A phenylalanine on a short helical turn marks one side of the binding site on the target, an HMA domain-containing protein. The site also takes in a neighbouring strand, a cysteine-bearing loop and a helix with both nonpolar and charged side chains. The binder is an antibody Fv. All structures and binding changes described here come from a computational model, not from experiment.

Target sequence: MSELTLKLDALTCPSCFIKIEKAVRKQKGVQGVEVRFNAGKVKIEFLPETVQAEALSQVVEHLGYQVLDKQIRKLGDA

Starting design: VH: QVQLQESGPGLVKPSQTLSLTCSFSGFSDPDSPYLAGWIRQPSGKGLEWLAYILSNGETVYNPSLKSRLTISKDTSKNQVSLKITSVTAADTAVYFCARIDADDNEYWGQGTLVTVSS VL: DIQMTQSTSSLSASVGDRVTITCRASQRINNFLAWYQQKPGKAVKLLIYYASNLQSGVPSRFSGSGSGTDYTLTISSLQQEDFATYFCQQFLTAHPTFGQGTKLEIK

Backbone model:
């Protein structure tokens, strides 16, 4: 299992984050979504054999929100 | 369908803590993300957002009032609460709660008057 | 903070009139603007969101327009039930802010 952290534009509104949370949670292979509004981040736990990190980032961008940075880390060894 | 109801003390003395509760009913999906919060309106004045809480528990406060505000939720009771410490006459207002869902629906309560008076 | 200015605090009109209410933001808000209707003793009602999107159940005589810093609410043919106070709100930032309101009164 992996974690994708997306950094969003500082001008992403609070209601925008709840829309992002719902849209990402619907994607197959997503195990969890943690919105960090005050940090401007969305953390996504996902199964890399089921969904790609780029596809999850594109869900957010398709909603019209700008992704400034992406970081992926493998979970389960920590 | 969806209803919000504010509950508050009506009258509060200066320097005390004002406590408000918003109760939600009629929602069909309890797991759907939402944003809920509090707006106030002093008599004859404009509307002012005070604080809101996301369904994940994260909070945002009006920066001019942040030191006096605490917003919280009780998911099991479908409630969102606001505390305002050290109240003065300037805190006299009608207090509204509101909720926004992930589908851009927005719901408001009818408001509750709180008067700060000696 | 983004300041929202409604330059007209009250406006008199007659049933059947076309009414325009204006709102200006202190900076560009990318159409993250809402219009609300308030009547005494009633819950505040969302009319328009994202500058031009009509909320479900709102009559089609209401419309919103504008971009950048300048936005308008239009009522194409004023009805008796439309006499109320109208507020704009920006919701681009973490700290939503409202205009001061425009009271629409019967002439």
């Amino acid at each position: 299992m992996s974690e994708l952290t997306l950094k969003l534009d500082a001008l992403t509104c609070p209601s925008c984050f709840i829309k992002i949370e719902k849209a990402v949670r619907k994607q197959k292979g997503v195990q969890g979504v943690e919105v960090r509004f005050n940090a401007g981040k969305v953390k996504i736990e996902f199964l890399p054999e089921t969904v790609q990190a780029e596809a999850l980032s594109q869900v957010v961008e398709h909603l019209g929100y700008q992704v400034l940075d992406k970081q992926i880390r493998k979970l389960g060894d920590a | 369908q969806v209803q919000l109801q504010e509950s508050g003390p009506g009258l509060v003395k200066p320097s005390q803590t004002l406590s408000l509760t918003c109760s939600f009913s009629g929602f069909s999906d309890p797991d759907s993300p939402y944003l809920a919060g509090w707006i106030r309106q002093p008599s004859g004045k404009g509307l002012e957002w005070l604080a809101y809480i996301l369904s994940n528990g994260e909070t945002v406060y009006n920066p001019s009032l942040k030191s006096r505000l605490t917003i919280s939720k009780d998911t099991s009771k479908n409630q969102v609460s606001l505390k305002i410490t050290s109240v003065t006459a300037a805190d006299t207002a009608v207090y509204f709660c509101a909720r926004i869902d992930a589908d851009d629906n927005e719901y408001w309560g009818q408001g509750t008057l709180v008067t700060v008076s000696s | 903070d983004i300041q929202m200015t409604q330059s007209t605090s009250s406006l008199s009109a007659s049933v059947g009139d076309r009414v325009t209410i204006t709102c200006r933001a202190s900076q560009r808000i990318n159409n993250f603007l809402a219009w609300y209707q308030q009547k005494p003793g009633k819950a505040v009602k969302l009319l328009i969101y994202y500058a031009s999107n009509l909320q479900s159940g709102v009559p089609s005589r209401f419309s919103g327009s504008g971009s950048g810093t300048d936005y308008t609410l239009t009522i194409s043919s004023l009805q008796q039930e439309d006499f109320a106070t109208y507020f704009c709100q920006q919701f681009l930032t973490a700290h939503p802010t409202f205009g001061q309101g425009t009271k629409l009164e019967i002439k």

Binder residues carry the prefix VH or VL, and unprefixed residues belong to the target. Numbering is sequential along each chain, not by an antibody scheme. Each mutant is built on and compared with the incumbent, the best design so far, and its swaps are kept only if it takes over that role.

## Mutant 1: VH P33V

Valine replaces VH Pro33 in CDR-H1, which rests against Ile18, Glu21 and Lys22 on the target helix. The swap is expected to reduce affinity greatly. No reliable binding pose emerges, so contacts cannot explain the loss, although proline's rigid ring may be needed to shape the loop.

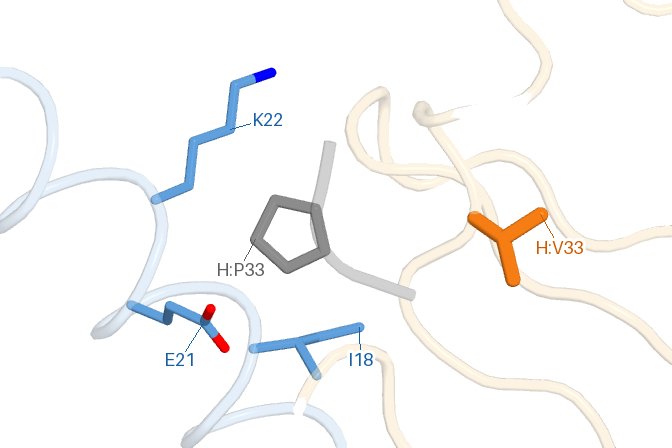
VH P33V laid onto the earlier design's pose, with the old side chain in gray, the new one in orange, and target Ile18, Glu21 and Lys22 in blue. These views use one predicted model apiece and draw its polar contacts as dashes; the text goes by what most predictions agree on, which may be fewer bonds.

## Mutant 2: VH Y34Q

VH Tyr34, which only grazes Ile18, becomes glutamine. A large reduction in affinity is expected, and the complex cannot be modelled with confidence. Since the tyrosine makes so little contact, its ring may serve mainly to support CDR-H1.

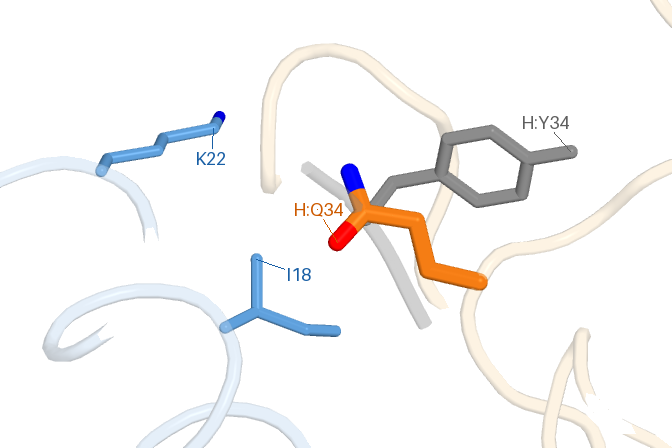
VH Y34Q beside target Ile18 and Lys22.

## Mutant 3: VH S32E/VH L54F/VL F91Y

All three original residues make only glancing contact: VH Ser32 with Lys22, VH Leu54 with Pro14, Ile18, Val35 and Phe37, and VL Phe91 with Cys13 and Ser15. Together the swaps are expected to enhance affinity, and this mutant becomes the incumbent.

VH Glu32 forms a salt bridge with Lys22, VH Phe54 settles against Pro14, Ile18 and Phe37, and VL Tyr91 meets Cys13. Charge pairing and fuller nonpolar packing are both plausible causes, but no single swap can be credited.

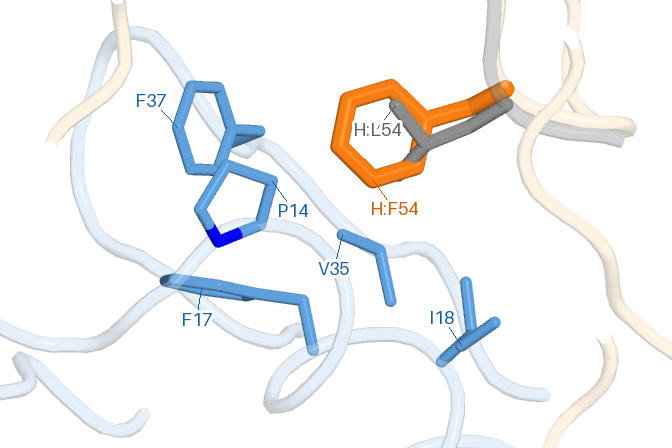
VH L54F among target Pro14, Phe17, Ile18, Val35 and Phe37.

## Mutant 4: VH E58L

Leucine replaces VH Glu58 in CDR-H2, which lies along Arg36, Phe37 and Asn38 and hydrogen-bonds to the backbone of the latter two and the Asn38 side chain. This is expected to reduce affinity. Leucine touches only Phe37, and the bond from the VH Thr59 backbone to Asn38 also disappears. A hydrocarbon side chain probably leaves this polar edge unsatisfied.

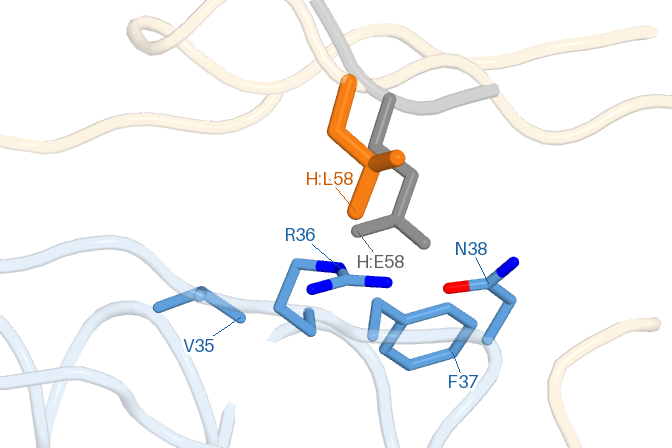
VH E58L near target Arg36, Phe37 and Asn38.

## Mutant 5: VH E58Y/VL F32N/VL L92F

VH Glu58, bonded to Phe37 and Asn38, changes along with VL Phe32, which covers Cys13 and Cys16, and VL Leu92, which touches Leu11. The combination is expected to reduce affinity sharply.

VH Tyr58 keeps bonds to Asn38 but not to the Phe37 backbone, while VH Thr59 and VH Val60 lose their respective contacts with Asn38 and Phe37. VL Asn32 scarcely reaches Cys13, and VL Phe92 stays on Leu11. Losses on both chains may add up.

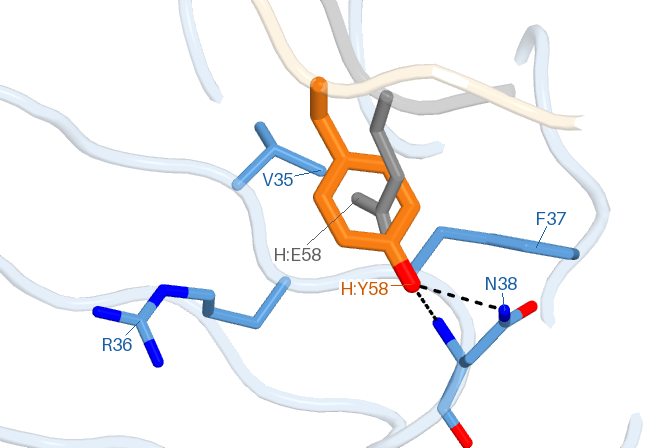
VH E58Y with target Val35, Arg36, Phe37 and Asn38.

## Mutant 6: VH I100L

VH Ile100 in CDR-H3, in faint contact with Ser15 and Ile18, becomes its isomer leucine. Affinity is expected to stay about the same. Leucine sits more closely against Ser15, but packing against a small polar residue probably offers little.

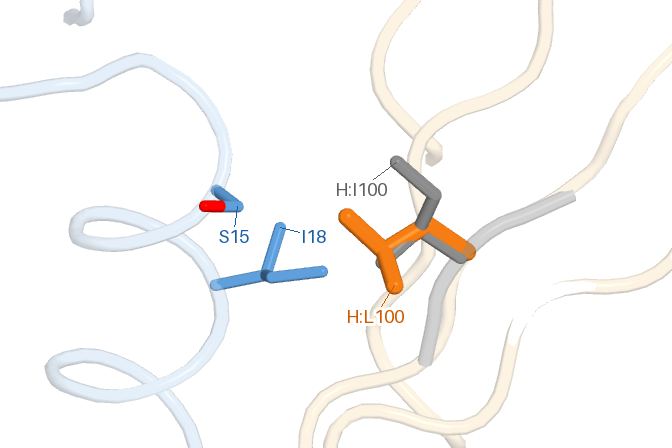
VH I100L next to target Ser15 and Ile18.

## Mutant 7: VH D104Q

Glutamine replaces VH Asp104, which lies against Lys19 and forms a salt bridge with it. Little change in affinity is expected. The neutral amide only brushes Ser15 and Lys19, suggesting that the bridge contributes little overall, perhaps because water competes for both charges.

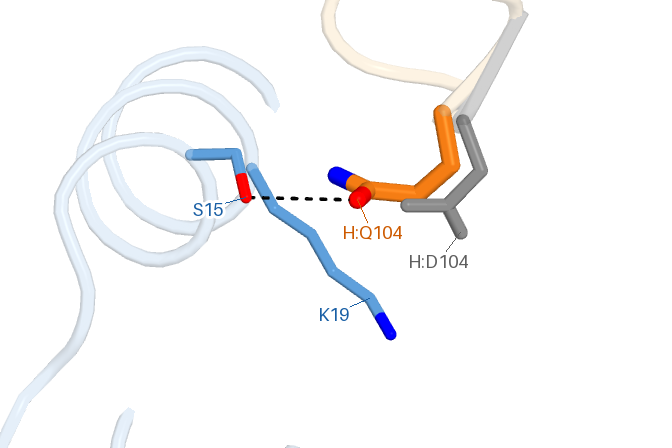
VH D104Q near target Ser15 and Lys19.

## Mutant 8: VH E32R

VH Glu32, the salt-bridge partner of Lys22, becomes arginine. This reversal of charge is expected to reduce affinity greatly. Arginine finds no stable contact, and a new one between VH Leu35 and Ser15 does not compensate. Attraction to Lys22 has probably given way to repulsion.

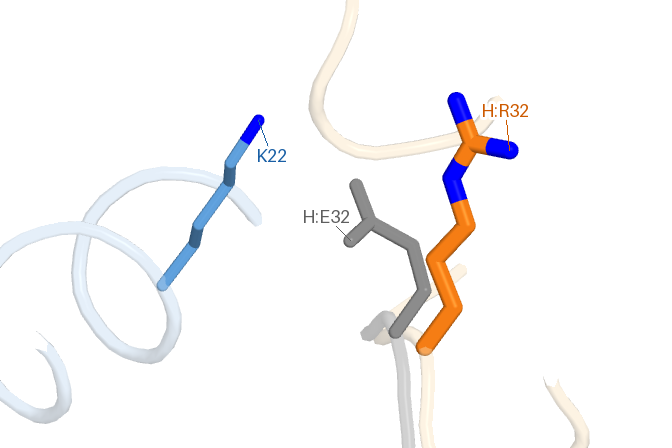
VH E32R beside target Lys22.

## Mutant 9: VH D104E

VH Asp104, paired with Lys19, is lengthened by one methylene group. The swap is expected to leave affinity essentially unchanged. Glutamate preserves both the packing and the salt bridge, presumably because the flexible lysine accommodates either length.

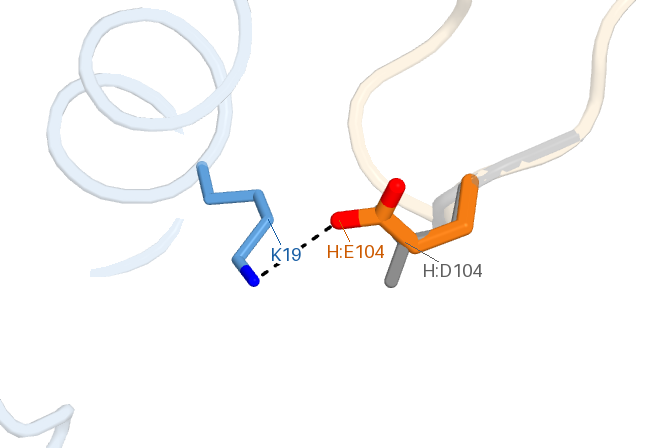
VH D104E beside target Lys19.

## Mutant 10: VH P33F

Phenylalanine takes the place of VH Pro33 against Ile18, Glu21 and Lys22. Affinity is expected to fall steeply. As with valine, the model gives no trustworthy pose, which suggests that nonpolar character alone cannot substitute for proline's shape.

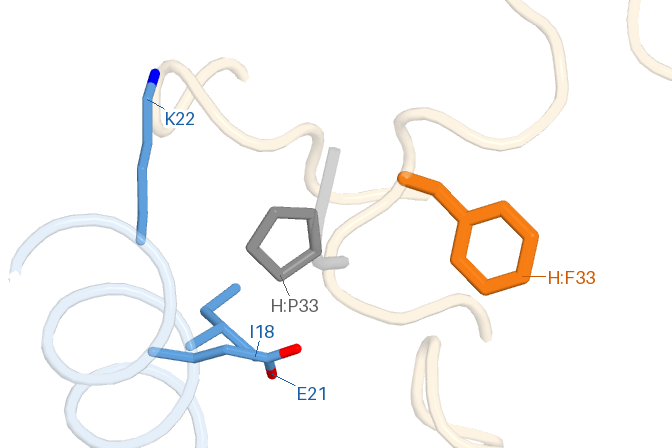
VH P33F laid onto the earlier design's pose, with target Ile18, Glu21 and Lys22.

## Mutant 11: VH E58Y

VH Glu58, with its hydrogen bonds to Phe37 and Asn38, now becomes tyrosine as a lone swap. This is expected to reduce affinity. The ring still lies along Arg36, Phe37 and Asn38 but bonds only to the Asn38 backbone, and the VH Thr59 and VH Val60 contacts are again lost. Tyrosine apparently cannot reproduce the carboxylate's bonding, and the larger drop in mutant 5 implies an added cost from its VL swaps.

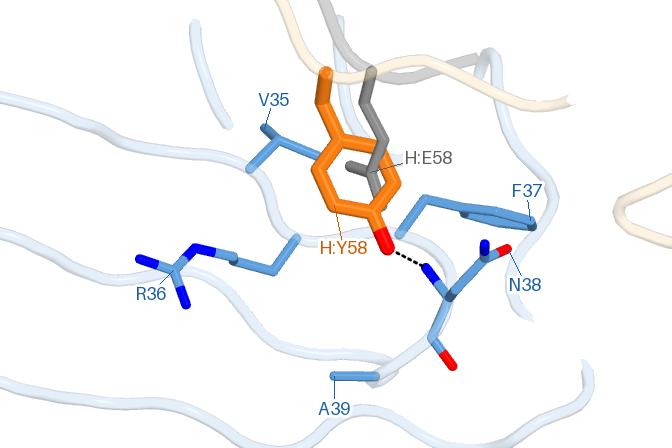
VH E58Y along target Val35 through Ala39.

## Mutant 12: VH N105S/VL Y91F/VL L92Y

VH Asn105 has no lasting target contact, whereas VL Tyr91 touches Cys13 and VL Leu92 touches Leu11. No appreciable change in affinity is expected from swapping all three. VH Ser105 remains unengaged, VL Phe91 shifts to Pro14, and VL Tyr92 meets Thr12 and forms a backbone-to-backbone hydrogen bond with Cys13. VH Asp103 loses its salt bridge to Lys22, so gains and losses may cancel.

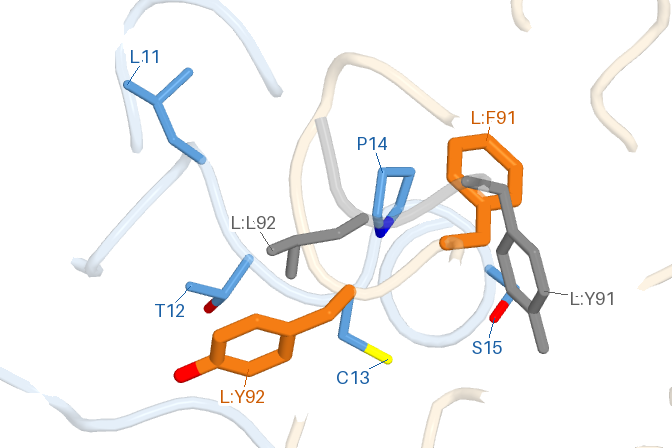
VL Y91F/VL L92Y along target Leu11 through Ser15.

## Mutant 13: VH N56K

Lysine replaces VH Asn56 in CDR-H2, which hydrogen-bonds to the Val35 backbone. The swap is expected to enhance affinity and joins the incumbent.

VH Lys56 forms a salt bridge with Glu21 and bonds to the Val33 backbone. Elsewhere, Arg25 gains a bond from the VH Asp31 backbone and contact with VH Pro33, while VH Leu35 reaches Ser15. The long, positive side chain probably helps by engaging the helix and the strand at once.

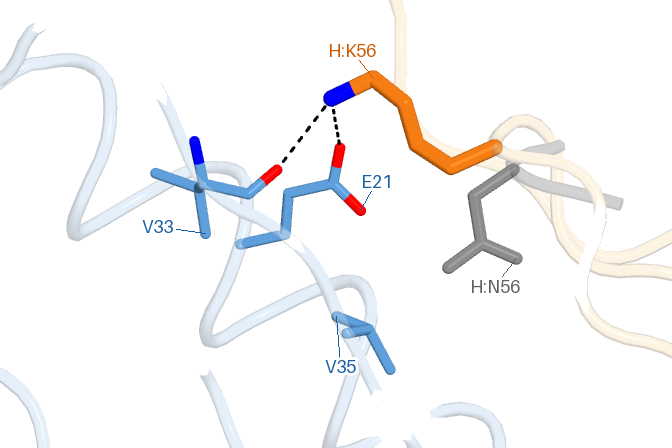
VH N56K with target Glu21, Val33 and Val35.

## Mutant 14: VH D104Y

VH Asp104, still bridged to Lys19, becomes tyrosine. Reduced affinity is expected. The ring leans on Lys19, but VH Leu35 loses contact with Ile18 and VH Lys56 loses its bond to Val33. Because neutral glutamine is tolerated here in an earlier incumbent, bulk is a likelier cause than the missing charge.

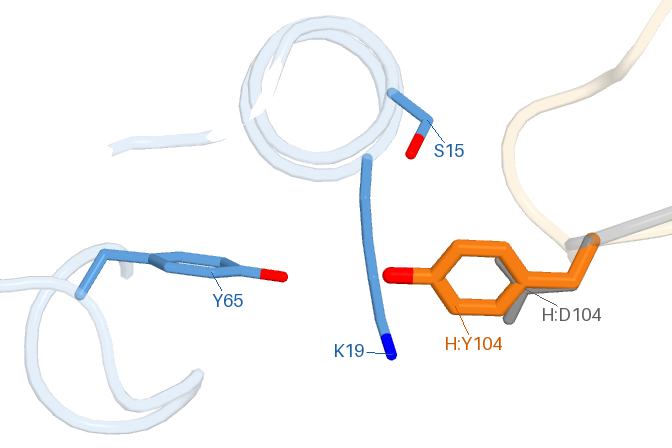
VH D104Y near target Ser15, Lys19 and Tyr65.

## Mutant 15: VH V60L

VH Val60, which sits against Phe37, is extended to leucine. This is expected to enhance affinity, making the mutant the new incumbent.

Leucine spans both Pro14 and Phe37, probably filling the nonpolar patch better. The surroundings also adjust: VH Asp104 gains packing with Lys19 and VL Asn30 with Leu11, while VH Leu35 leaves Ile18, VH Tyr52 leaves Pro14 and VH Thr59 loses its bond to Asn38.

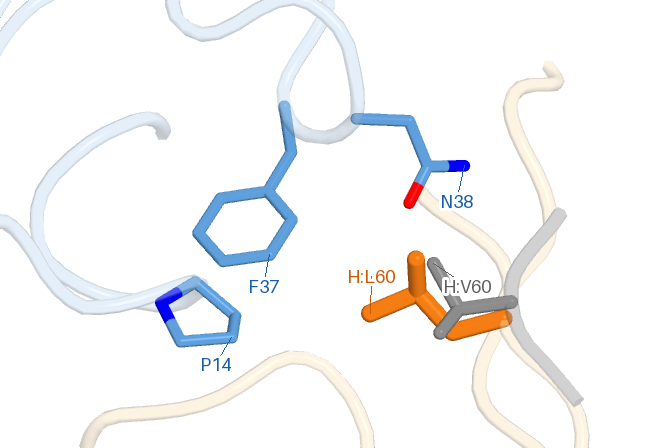
VH V60L with target Pro14, Phe37 and Asn38.

## Mutant 16: VH F54E

Glutamate replaces VH Phe54, now nestled among Pro14, Ile18, Val35 and Phe37. The swap is expected to reduce affinity severely. VH Glu54 still touches Ile18 and Phe37 but brings its charge close to Glu21, whose bridge with VH Lys56 breaks. Lost packing, a charge in a nonpolar patch and repulsion probably all contribute.

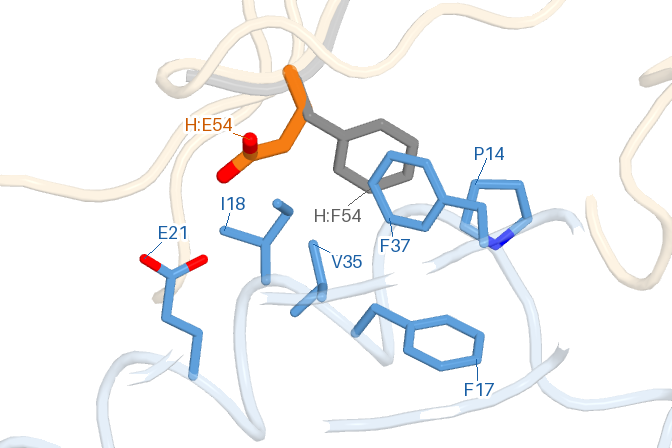
VH F54E among target Pro14, Ile18, Glu21, Val35 and Phe37.

## Mutant 17: VH L60V/VH N105S/VL Y91F

VH Leu60, on Pro14 and Phe37, returns to valine, alongside swaps at the unengaged VH Asn105 and at VL Tyr91 on Cys13. Together they are expected to reduce affinity.

VH Val60 keeps only Phe37, VH Ser105 makes no stable contact, VL Phe91 merely skims Cys13, Pro14 and Ser15, and VH Asp103 loses its bridge to Lys22. Mutants 12 and 15 point to the shorter valine as the likeliest cause, though this mutant does not isolate it.

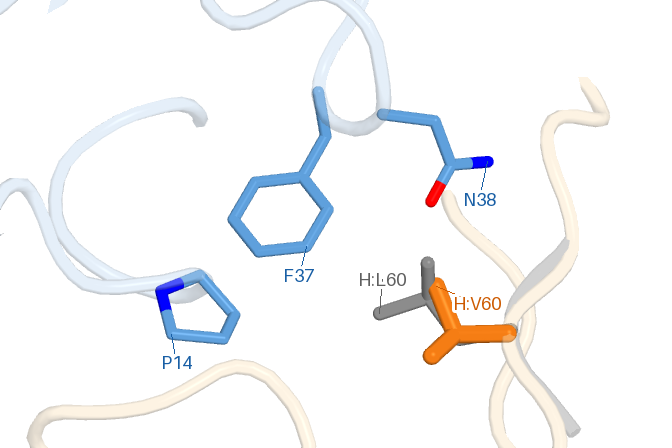
VH L60V with target Pro14, Phe37 and Asn38.

## Mutant 18: VH P33Q

VH Pro33, now touching Arg25 as well as Ile18, Glu21 and Lys22, becomes glutamine. A large loss of affinity is expected. Glutamine retains only Ile18 and Glu21, while VH Asp31 releases Arg25 and VH Glu32 releases Lys22. This spread to neighbouring residues, together with the valine and phenylalanine results, suggests that proline organizes the loop.

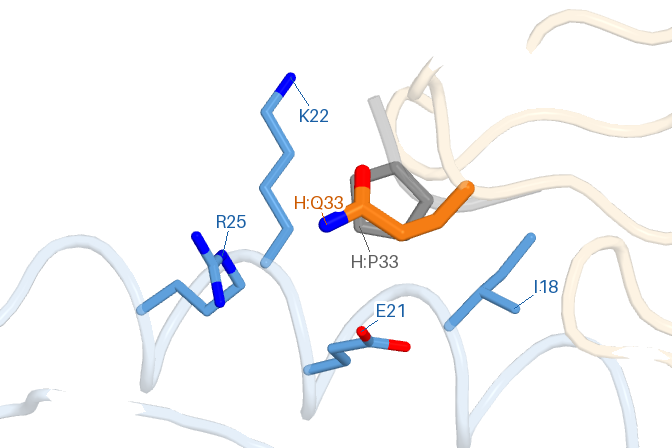
VH P33Q beside target Ile18, Glu21, Lys22 and Arg25.

## The final design and the target's preferences

The best design is mutant 15, which carries VH S32E/L54F/N56K/V60L and VL F91Y. These swaps are expected to enhance affinity greatly over the starting design, and the interface is modelled with confidence.

Final design: VH: QVQLQESGPGLVKPSQTLSLTCSFSGFSDPDEPYLAGWIRQPSGKGLEWLAYIFSKGETLYNPSLKSRLTISKDTSKNQVSLKITSVTAADTAVYFCARIDADDNEYWGQGTLVTVSS VL: DIQMTQSTSSLSASVGDRVTITCRASQRINNFLAWYQQKPGKAVKLLIYYASNLQSGVPSRFSGSGSGTDYTLTISSLQQEDFATYFCQQYLTAHPTFGQGTKLEIK

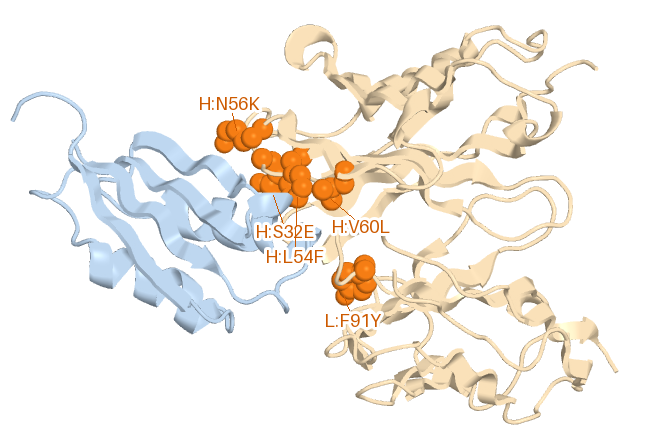
The whole final complex, with the target in pale blue, the binder in pale orange and the side chains that differ from the start as orange spheres.

The predictions favor generous nonpolar packing on the patch formed by Pro14, Ile18, Val35 and Phe37, supplied by aromatic VH Phe54 and aliphatic VH Leu60. Around it they favor matched polar partners: acidic VH Glu32 for Lys22, long and basic VH Lys56 for Glu21, and the VH Glu58 carboxylate for Asn38 and the Phe37 backbone. VH Pro33 and VH Tyr34 are best retained, probably for loop shape. VL Phe32 and VL Tyr91 provide aromatic contact at the cysteines, although their individual contributions are not isolated.

There is more latitude in CDR-H3, where VH position 100 accepts leucine and VH position 104 accepts glutamate or glutamine. The predictions disfavor like charges facing Lys22 or Glu21, leucine or tyrosine at VH position 58, the shorter valine at VH position 60 and a bulky ring at VH position 104.